Engineer: The target is Condensin complex subunit 1 C-terminal domain-containing protein, possibly just one domain of it: MRKIPVQLISKDKPEMMAPYIGVLIEYIDYKAPRVKWGCPESLGNLAEKYPGEVEKAIPKLLENLKDKSTVVRWCAAYALTEIAKYNSGKQKELVSKFKSMVKTEQNNGVKNVYLKALKVIAKQQE

The starting binder is a nanobody, numbered sequentially rather than by an antibody scheme: QVQLQESGGGLVQAGGSLRLSCAASAASFSIEGEGWYRQAPGKERAAAAAASRGGRTYAADSVKGRFTISRDNAKNTVYLQMNSLKPEDTAVYYCAALVIRGDITLYWGQGTQVTVSS

The predicted pose of the binder on its target:
């Protein structure tokens, strides 16, 4: 039986996940840890090709930034920063949030997700 | 494990119709979405049509208005009704299921050949 985790297929073949973006968004706040970080990671991988569809994830992703799990926070930060890179209508609002999160996030790995994205976005605006 | 059994493929003249079936072993799993992918000769596998458990449907632009996905819950079976078939619809069609079981994973079957002649 052929199978692949959604975070891998969303990275390698994003068009194969297009039908299921709504399902990924629905499960962002699911209790099982691998789903709670796997859905955000997958949505981040899809943000470039499907920015309009993926933007609907923003409210639930923002809630995951409060999670006790570093992996959950990392994947939510990854998804939100990818959305900001590829969605000009949401970029200003999200950049403001990232600057705030840099000040409060204690984990260096998660903080670096925001910092790298802020550099990329600043360069886009030049 | 998840088992997906496709049926209904075959040879059909352009303008004709086929109905593909996919029976899924759902007793042990939460199936959150089902769909059909196709792979034409020399091309990458691409989504043709899909439906989520919540009722959302998807169809690729190339098949909108011609392909319809439906579900028979009593038989735990998903169908793809393909009308107004064209030679460019010739492909191997794969049933797929989005399954939650510890993680979230896409499964697909062995595929069924659809050949549309001029």
């Amino acid at each position: 039986m052929r199978k692949i985790p959604v975070q891998l297929i969303s990275k390698d073949k994003p068009e194969m996940m297009a039908p299921y973006i709504g399902v990924l968004i629905e499960y962002i706040d699911y209790k099982a840890p691998r789903v709670k970080w796997g859905c955000p990671e997958s949505l981040g991988n899809l943000a470039e090709k499907y920015p309009g569809e993926v933007e609907k994830a923003i409210p639930k992703l923002l809630e995951n930034l409060k999670d006790k799990s570093t992996v959950v926070r990392w994947c939510a930060a990854y998804a939100l920063t990818e959305i900001a890179k590829y969605n000009s209508g949401k970029q200003k609002e999200l950049v403001s949030k990232f600057k705030s999160m840099v000040k409060t996030e204690q984990n260096n790995g998660v903080k670096n997700v925001y910092l790298k994205a802020l550099k990329v976005i600043a360069k886009q605006q030049e | 494990q998840v088992q997906l059994q496709e049926s209904g493929g075959g040879l059909v003249q352009a303008g004709g119709s086929l109905r593909l079936s996919c029976a899924a072993s759902a007793a042990s799993f939460s199936i959150e979405g089902e769909g059909w992918y196709r792979q034409a000769p020399g091309k990458e596998r691409a989504a043709a049509a899909a439906a989520s458990r919540g009722g959302r449907t998807y169809a690729a632009d190339s098949v909108k208005g011609r392909f319809t996905i439906s579900r028979d819950n009593a038989k735990n079976t998903v169908y793809l009704q393909m009308n107004s078939l064209k030679p460019e619809d010739t492909a191997v069609y794969y049933c797929a299921a989005l399954v939650i079981r510890g993680d979230i994973t896409l499964y697909w079957g062995q595929g069924t050949q659809v050949t549309v002649s001029s």

Analyst: Every structure here, and every verdict on binding, is computed rather than measured.

Engineer: Should I worry about what E32L+Y58W+T105D does to binding?

Analyst: No, predicted binding stays about the same, so the parent sequence stands. In the binder's CDR1, Leu32 trades glutamate's hydrogen bond to target Tyr27 for added packing against Val23. Binder Trp58 touches target Ala18 as well as Pro19. In CDR3, Asp105 forms a salt bridge with target Lys3 but gives up threonine's packing on Lys3 and Ile4. The gains and losses may cancel.

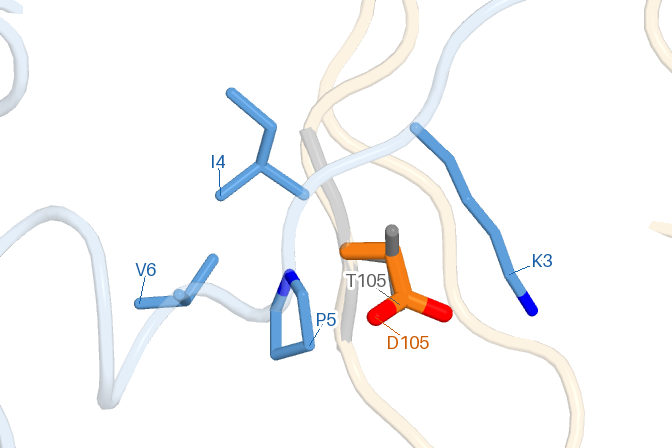
T105D is shown with the old side chain gray, the new one orange, and target Lys3, Ile4, Pro5 and Val6 blue. In every panel, a dashed line is a polar contact in that particular model; the text goes by what most predictions agree on, which may be fewer bonds.

Engineer: Does Y58N+L98W+Y107I make a better or a worse binder?

Analyst: A far worse one, by prediction. Binder Leu98 rests against target Tyr20 and Val23, whereas tryptophan leaves Val23 and reaches Val6 and Met17. The other mutated residues keep their partners, but binder Trp108 loses its backbone hydrogen bond with target Arg2. Extra bulk may be displacing the end of CDR3.

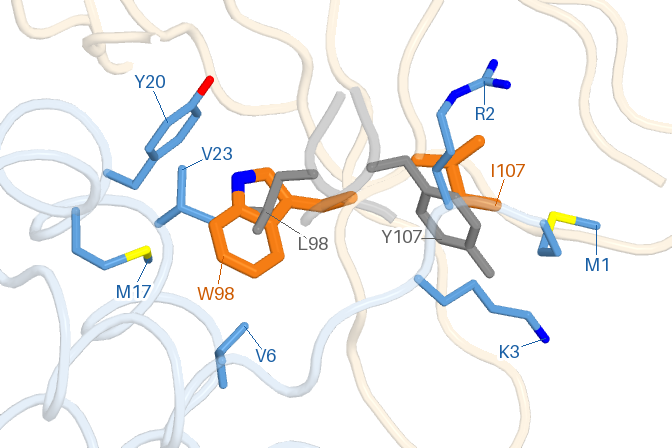
L98W and Y107I are shown with target Arg2, Lys3, Val6, Met17, Tyr20 and Val23.

Engineer: After Y58H+I100V+Y107H, does the nanobody bind more or less avidly?

Analyst: Apparently neither; computed binding is comparable, and the mutant is not kept. The binder's histidines preserve the tyrosines' contacts with target Pro19 and Lys3, and its shorter Val100 still reaches target Tyr27 and Tyr30. Keeping rings and a branched hydrophobic side chain seems sufficient here.

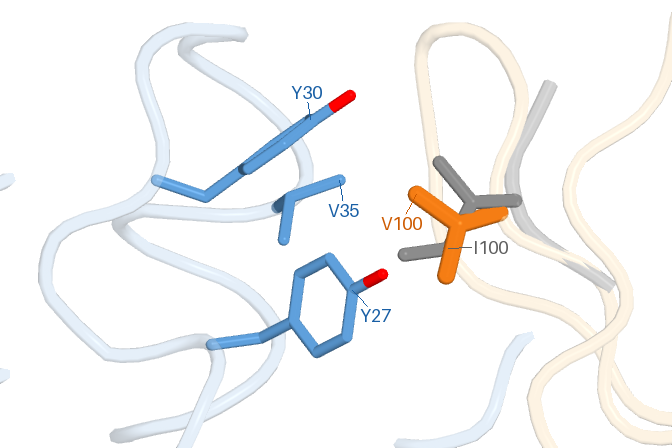
I100V is shown with target Tyr27, Tyr30 and Val35.

Engineer: What happens to binding with G35W+A96V+I104M?

Analyst: It is predicted to fall sharply. Binder Trp35 presses against target Tyr20, which glycine only grazed, while Val96 finds no steady partner. Binder Met104 adds target Leu24 and Val35 but loses isoleucine's backbone hydrogen bond with Val6. Binder Ala50 also leaves target Pro19 and Tyr20, so either crowding or lost backbone pairing could be responsible.

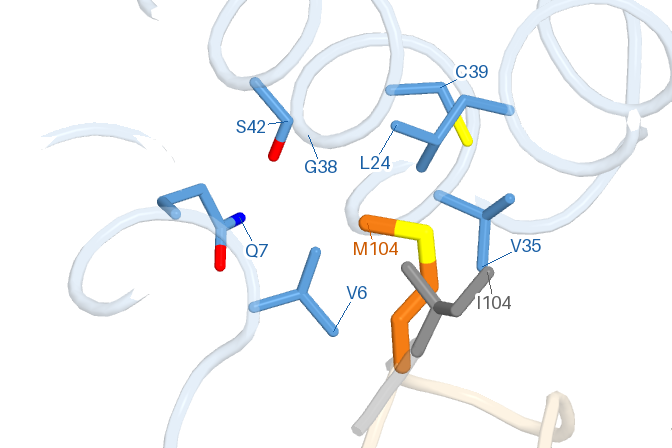
I104M is shown with target Val6, Leu24, Val35 and Cys39.

Engineer: Does the G33I+G102W+D103T mutant retain less affinity than the parent sequence?

Analyst: No, it is expected to retain about the same, and the parent sequence stays. Binder Ile33 gains packing on target Tyr20 and Val23, but binder Ala50 and Leu98 respectively lose those contacts, perhaps offsetting it. Binder Trp102 hardly meets the target, like the glycine before it, and Thr103 still lies against target Arg34.

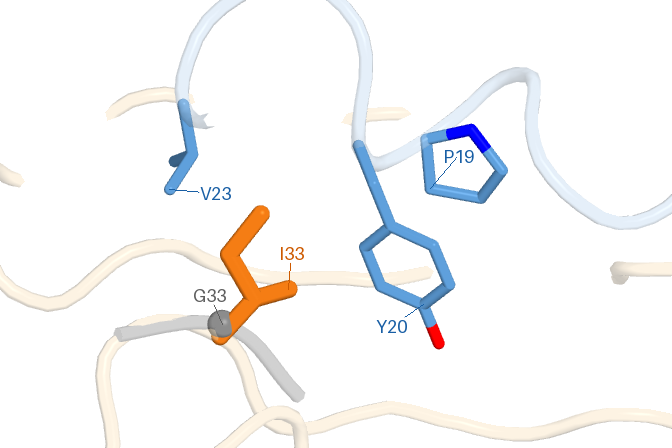
G33I is shown with target Pro19, Tyr20 and Val23.

Engineer: True or false: G33S+I104V+L106F costs some binding.

Analyst: True, binding is predicted to weaken. Binder Ser33 and Phe106 both gain packing on target Tyr20, with Phe106 also reaching Ile9. However, binder Val104 loses the backbone hydrogen bond with target Val6, as methionine did. Added side-chain contact may not compensate for poorer backbone pairing.

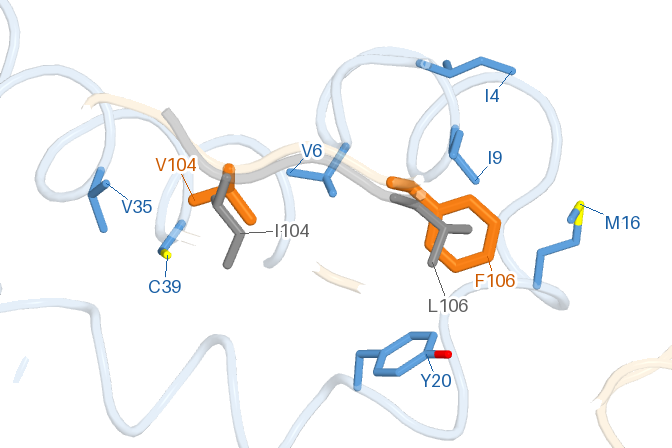
L106F and I104V are shown with target Ile4, Val6, Ile9, Tyr20 and Val35.

Engineer: Is Y58W+L106Y+Y107V a cause for concern?

Analyst: Yes, modelled binding worsens. Binder Tyr106 keeps the backbone bond with target Ile4 and spreads across Ile9, Met16, Met17 and Tyr20, while Val107 still meets target Lys3. Binder Trp58 only brushes target Pro19, where tyrosine packed. Accommodating a ring at 106 may shift the binder, though this mutant cannot isolate that.

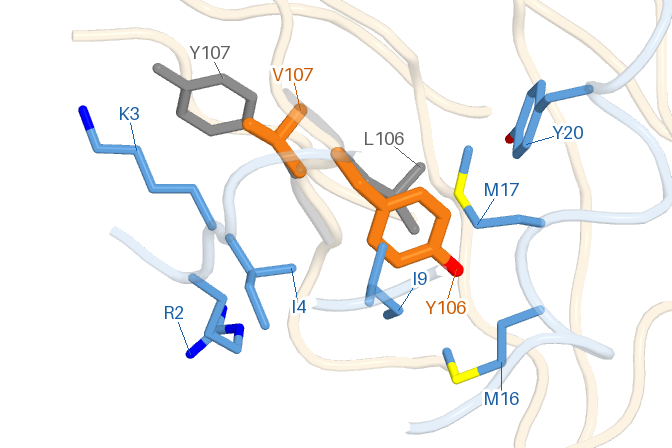
L106Y and Y107V are shown with target Lys3, Ile4, Ile9, Met16, Met17 and Tyr20.

Engineer: Is the binder better or worse with G35D+S52G+G102S?

Analyst: Worse, according to the prediction. Binder Asp35 gains a hydrogen bond to target Tyr20, but tucking a charge into an interface can cost more than such a bond returns. Binder Gly52 loses serine's faint contact with target Val23, and Ser102 remains peripheral. The salt bridge from binder Glu44 to target Lys13 also disappears.

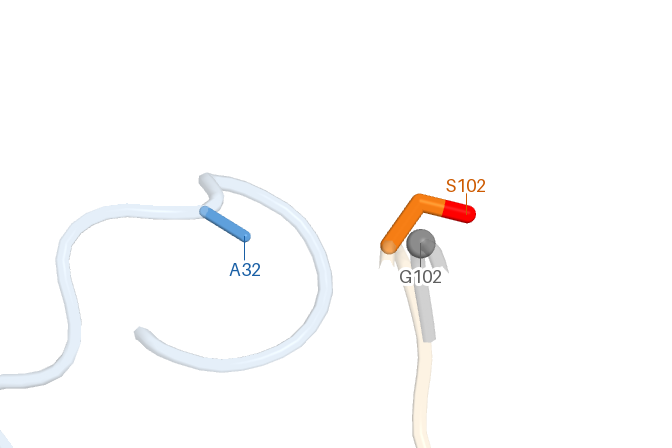
G102S is shown with target Ala32.

Engineer: Does S52N+L106V+Y107F bind more or less avidly?

Analyst: Less avidly, the prediction suggests. Binder Asn52 settles against target Val23, Val106 adds target Ile9 while keeping its backbone bond, and Phe107 stays on target Lys3. These contacts don't explain the decline.

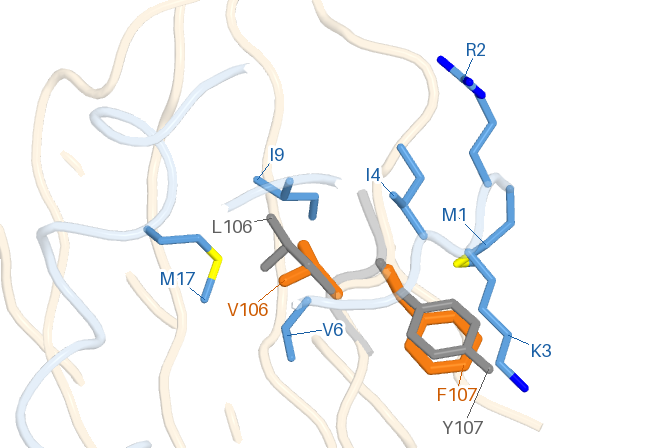
L106V and Y107F are shown with target Lys3, Ile4, Val6 and Ile9.

Engineer: Suppose E32L+R53L+D103E goes in. What happens to binding?

Analyst: Predicted binding increases, and this mutant becomes the parent sequence. Binder Leu32 replaces the hydrogen bond to target Tyr27 with nonpolar packing across Val23 and Tyr27. Binder Leu53 has no steady contact, where arginine skimmed Tyr27. The longer Glu103 keeps target Arg34 and adds Pro5, while neighbouring binder Ile104 exchanges target Cys39 for Tyr27 and Val35. Hydrophobic fit may improve, but E32L also appeared in a neutral mutant, so credit belongs to the combination.

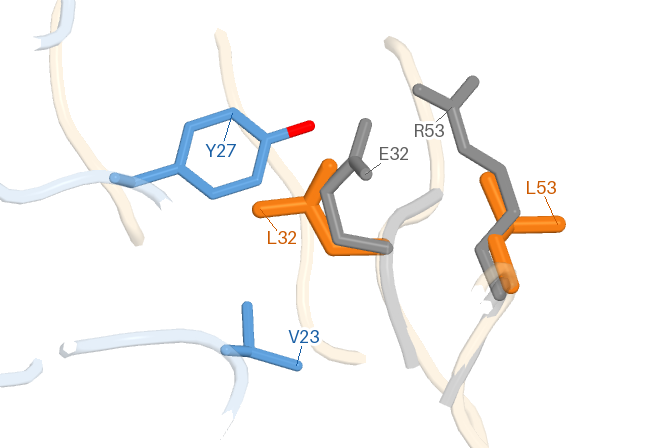
E32L and R53L are shown with target Val23 and Tyr27.

Engineer: Does S52L+Y58I+I104F retain less affinity than this new parent sequence?

Analyst: Yes, it is predicted to retain far less. Binder Phe104 keeps the backbone bond with target Val6 but swaps Val35 for Leu24 and Cys39, and binder Glu103 leaves target Pro5. In CDR2, Leu52 meets target Tyr20, while Ile58 loses target Ala18. The ring at 104 may fit poorly, although the CDR2 mutations could contribute too.

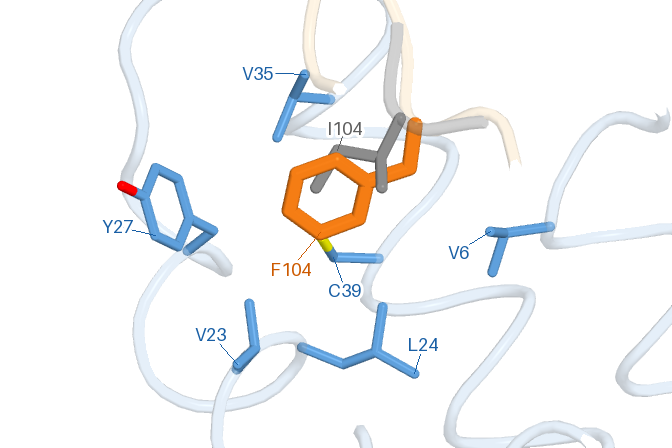
I104F is shown with target Val6, Leu24, Tyr27, Val35 and Cys39.

Engineer: True or false: L32F+T105V+L106F gives up some binding.

Analyst: True, and the computed loss is large. Binder Phe32 keeps target Tyr27 but loses leucine's contact with Val23, while Val105 packs as threonine did. Binder Phe106 adds target Val6, Ile9, Met17 and Tyr20, yet binder Ile104 comes off target Tyr27. The larger rings may disturb the surrounding fit.

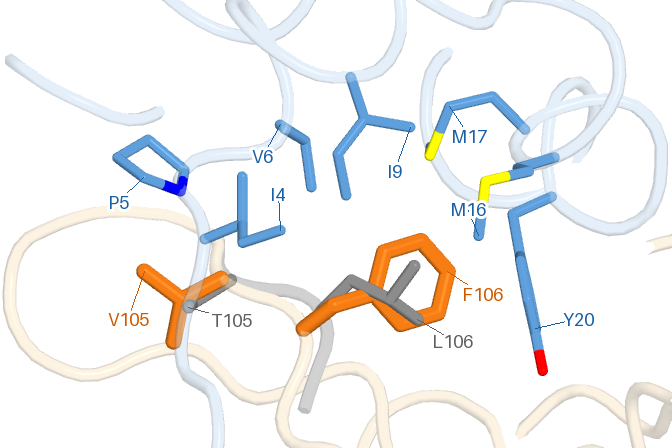
L106F and T105V are shown with target Ile4, Val6, Ile9, Met17 and Tyr20.

Engineer: Should I worry about binding with R56T+Y58W+I100V?

Analyst: Yes, it is predicted to worsen greatly. Binder Thr56 replaces arginine's salt bridge to target Glu26 with a hydrogen bond. Binder Val100 keeps target Val35 but loses Tyr27 and Tyr30. These losses may outweigh the new hydrogen bond from binder Trp58 to the backbone of target Ala18. I100V and Y58W each appeared in neutral mutants, which points to R56T or to context.

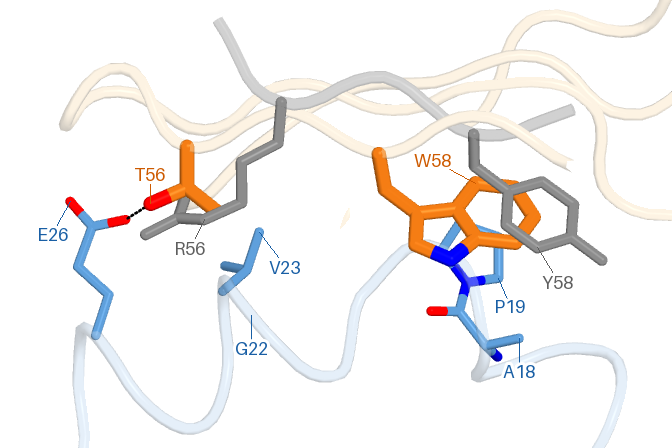
Y58W and R56T are shown with target Ala18, Pro19, Gly22 and Glu26.

Engineer: Would L32F+Y58Q+Y107R give a better or a worse binder?

Analyst: A much worse one, as modelled. Binder Arg107 puts a positive charge beside target Lys3, where tyrosine offered a neutral ring, so repulsion is plausible. Binder Phe32 also trades target Val23 for Tyr30, and Gln58 loses target Ala18.

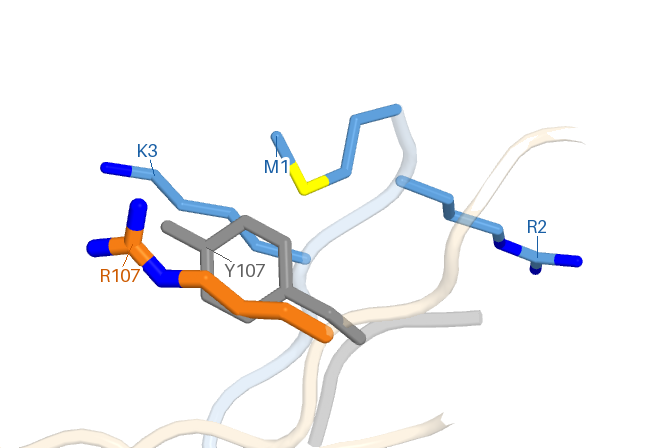
Y107R is shown with target Met1, Arg2 and Lys3.

Engineer: After E34I+S52T+G102D, is binding more or less avid?

Analyst: More avid, by prediction, so these mutations are kept. Binder Thr52 sits against target Tyr20 and Val23, whereas serine only grazed Val23; its extra methyl may fill a small gap. Binder Ile34 and Asp102 remain marginal contacts, although aspartate could complement nearby target Arg34. No mutant separates their contributions.

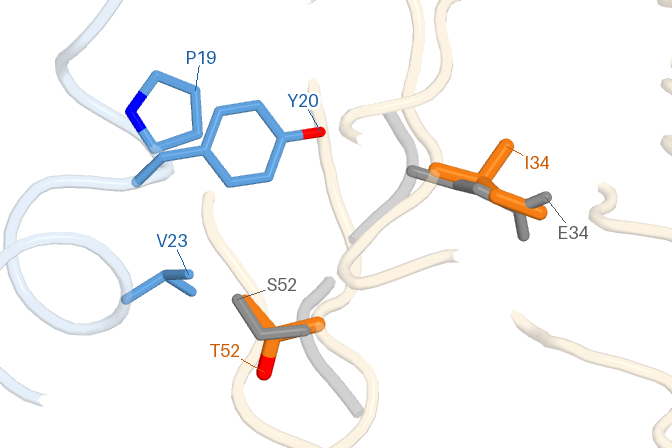
S52T and E34I are shown with target Pro19, Tyr20 and Val23.

Engineer: Which design is best overall?

Analyst: The one carrying E32L+E34I+S52T+R53L+G102D+D103E, which has a confidently modelled interface and is predicted to be far better than the start: QVQLQESGGGLVQAGGSLRLSCAASAASFSILGIGWYRQAPGKERAAAAAATLGGRTYAADSVKGRFTISRDNAKNTVYLQMNSLKPEDTAVYYCAALVIRDEITLYWGQGTQVTVSS

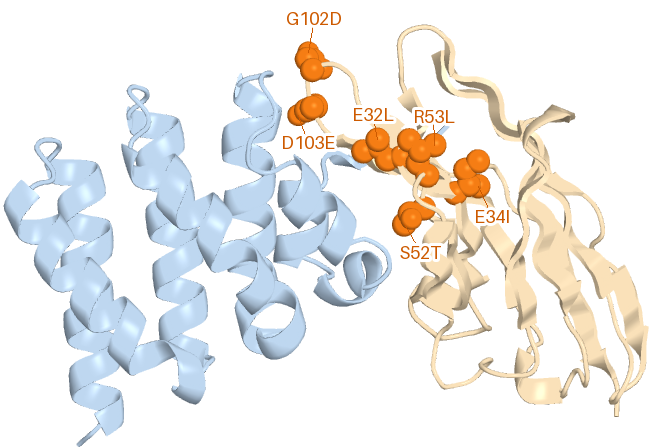
The final complex is shown with the target pale blue, the binder pale orange and the mutated side chains as orange spheres.

Engineer: What does this target want from a binder?

Analyst: The predictions favor backbone pairing of binder Ile104, Leu106 and Trp108 with target Val6, Ile4 and Arg2. They also favor medium-sized aliphatic side chains, binder Leu32, Leu98, Ile100 and Ile104, over the target's Tyr20, Val23, Tyr27 and Val35. Small binder residues Ala50 and Thr52 cover target Tyr20, with Tyr58 against target Pro19 and Glu103 against target Pro5. The framework contributes too, through Tyr37 on target Met16 and Glu44 paired with target Lys13.

They disfavor the mutants that replace binder Ile104 or Leu106, enlarge Gly35, put aromatic rings at 32 or 98, lose Arg56, or place a positive charge at 107. Because the mutations came in groups, each warning is an inference. Overall, the predictions favor preserved backbone pairing and modest gains in fit over added bulk.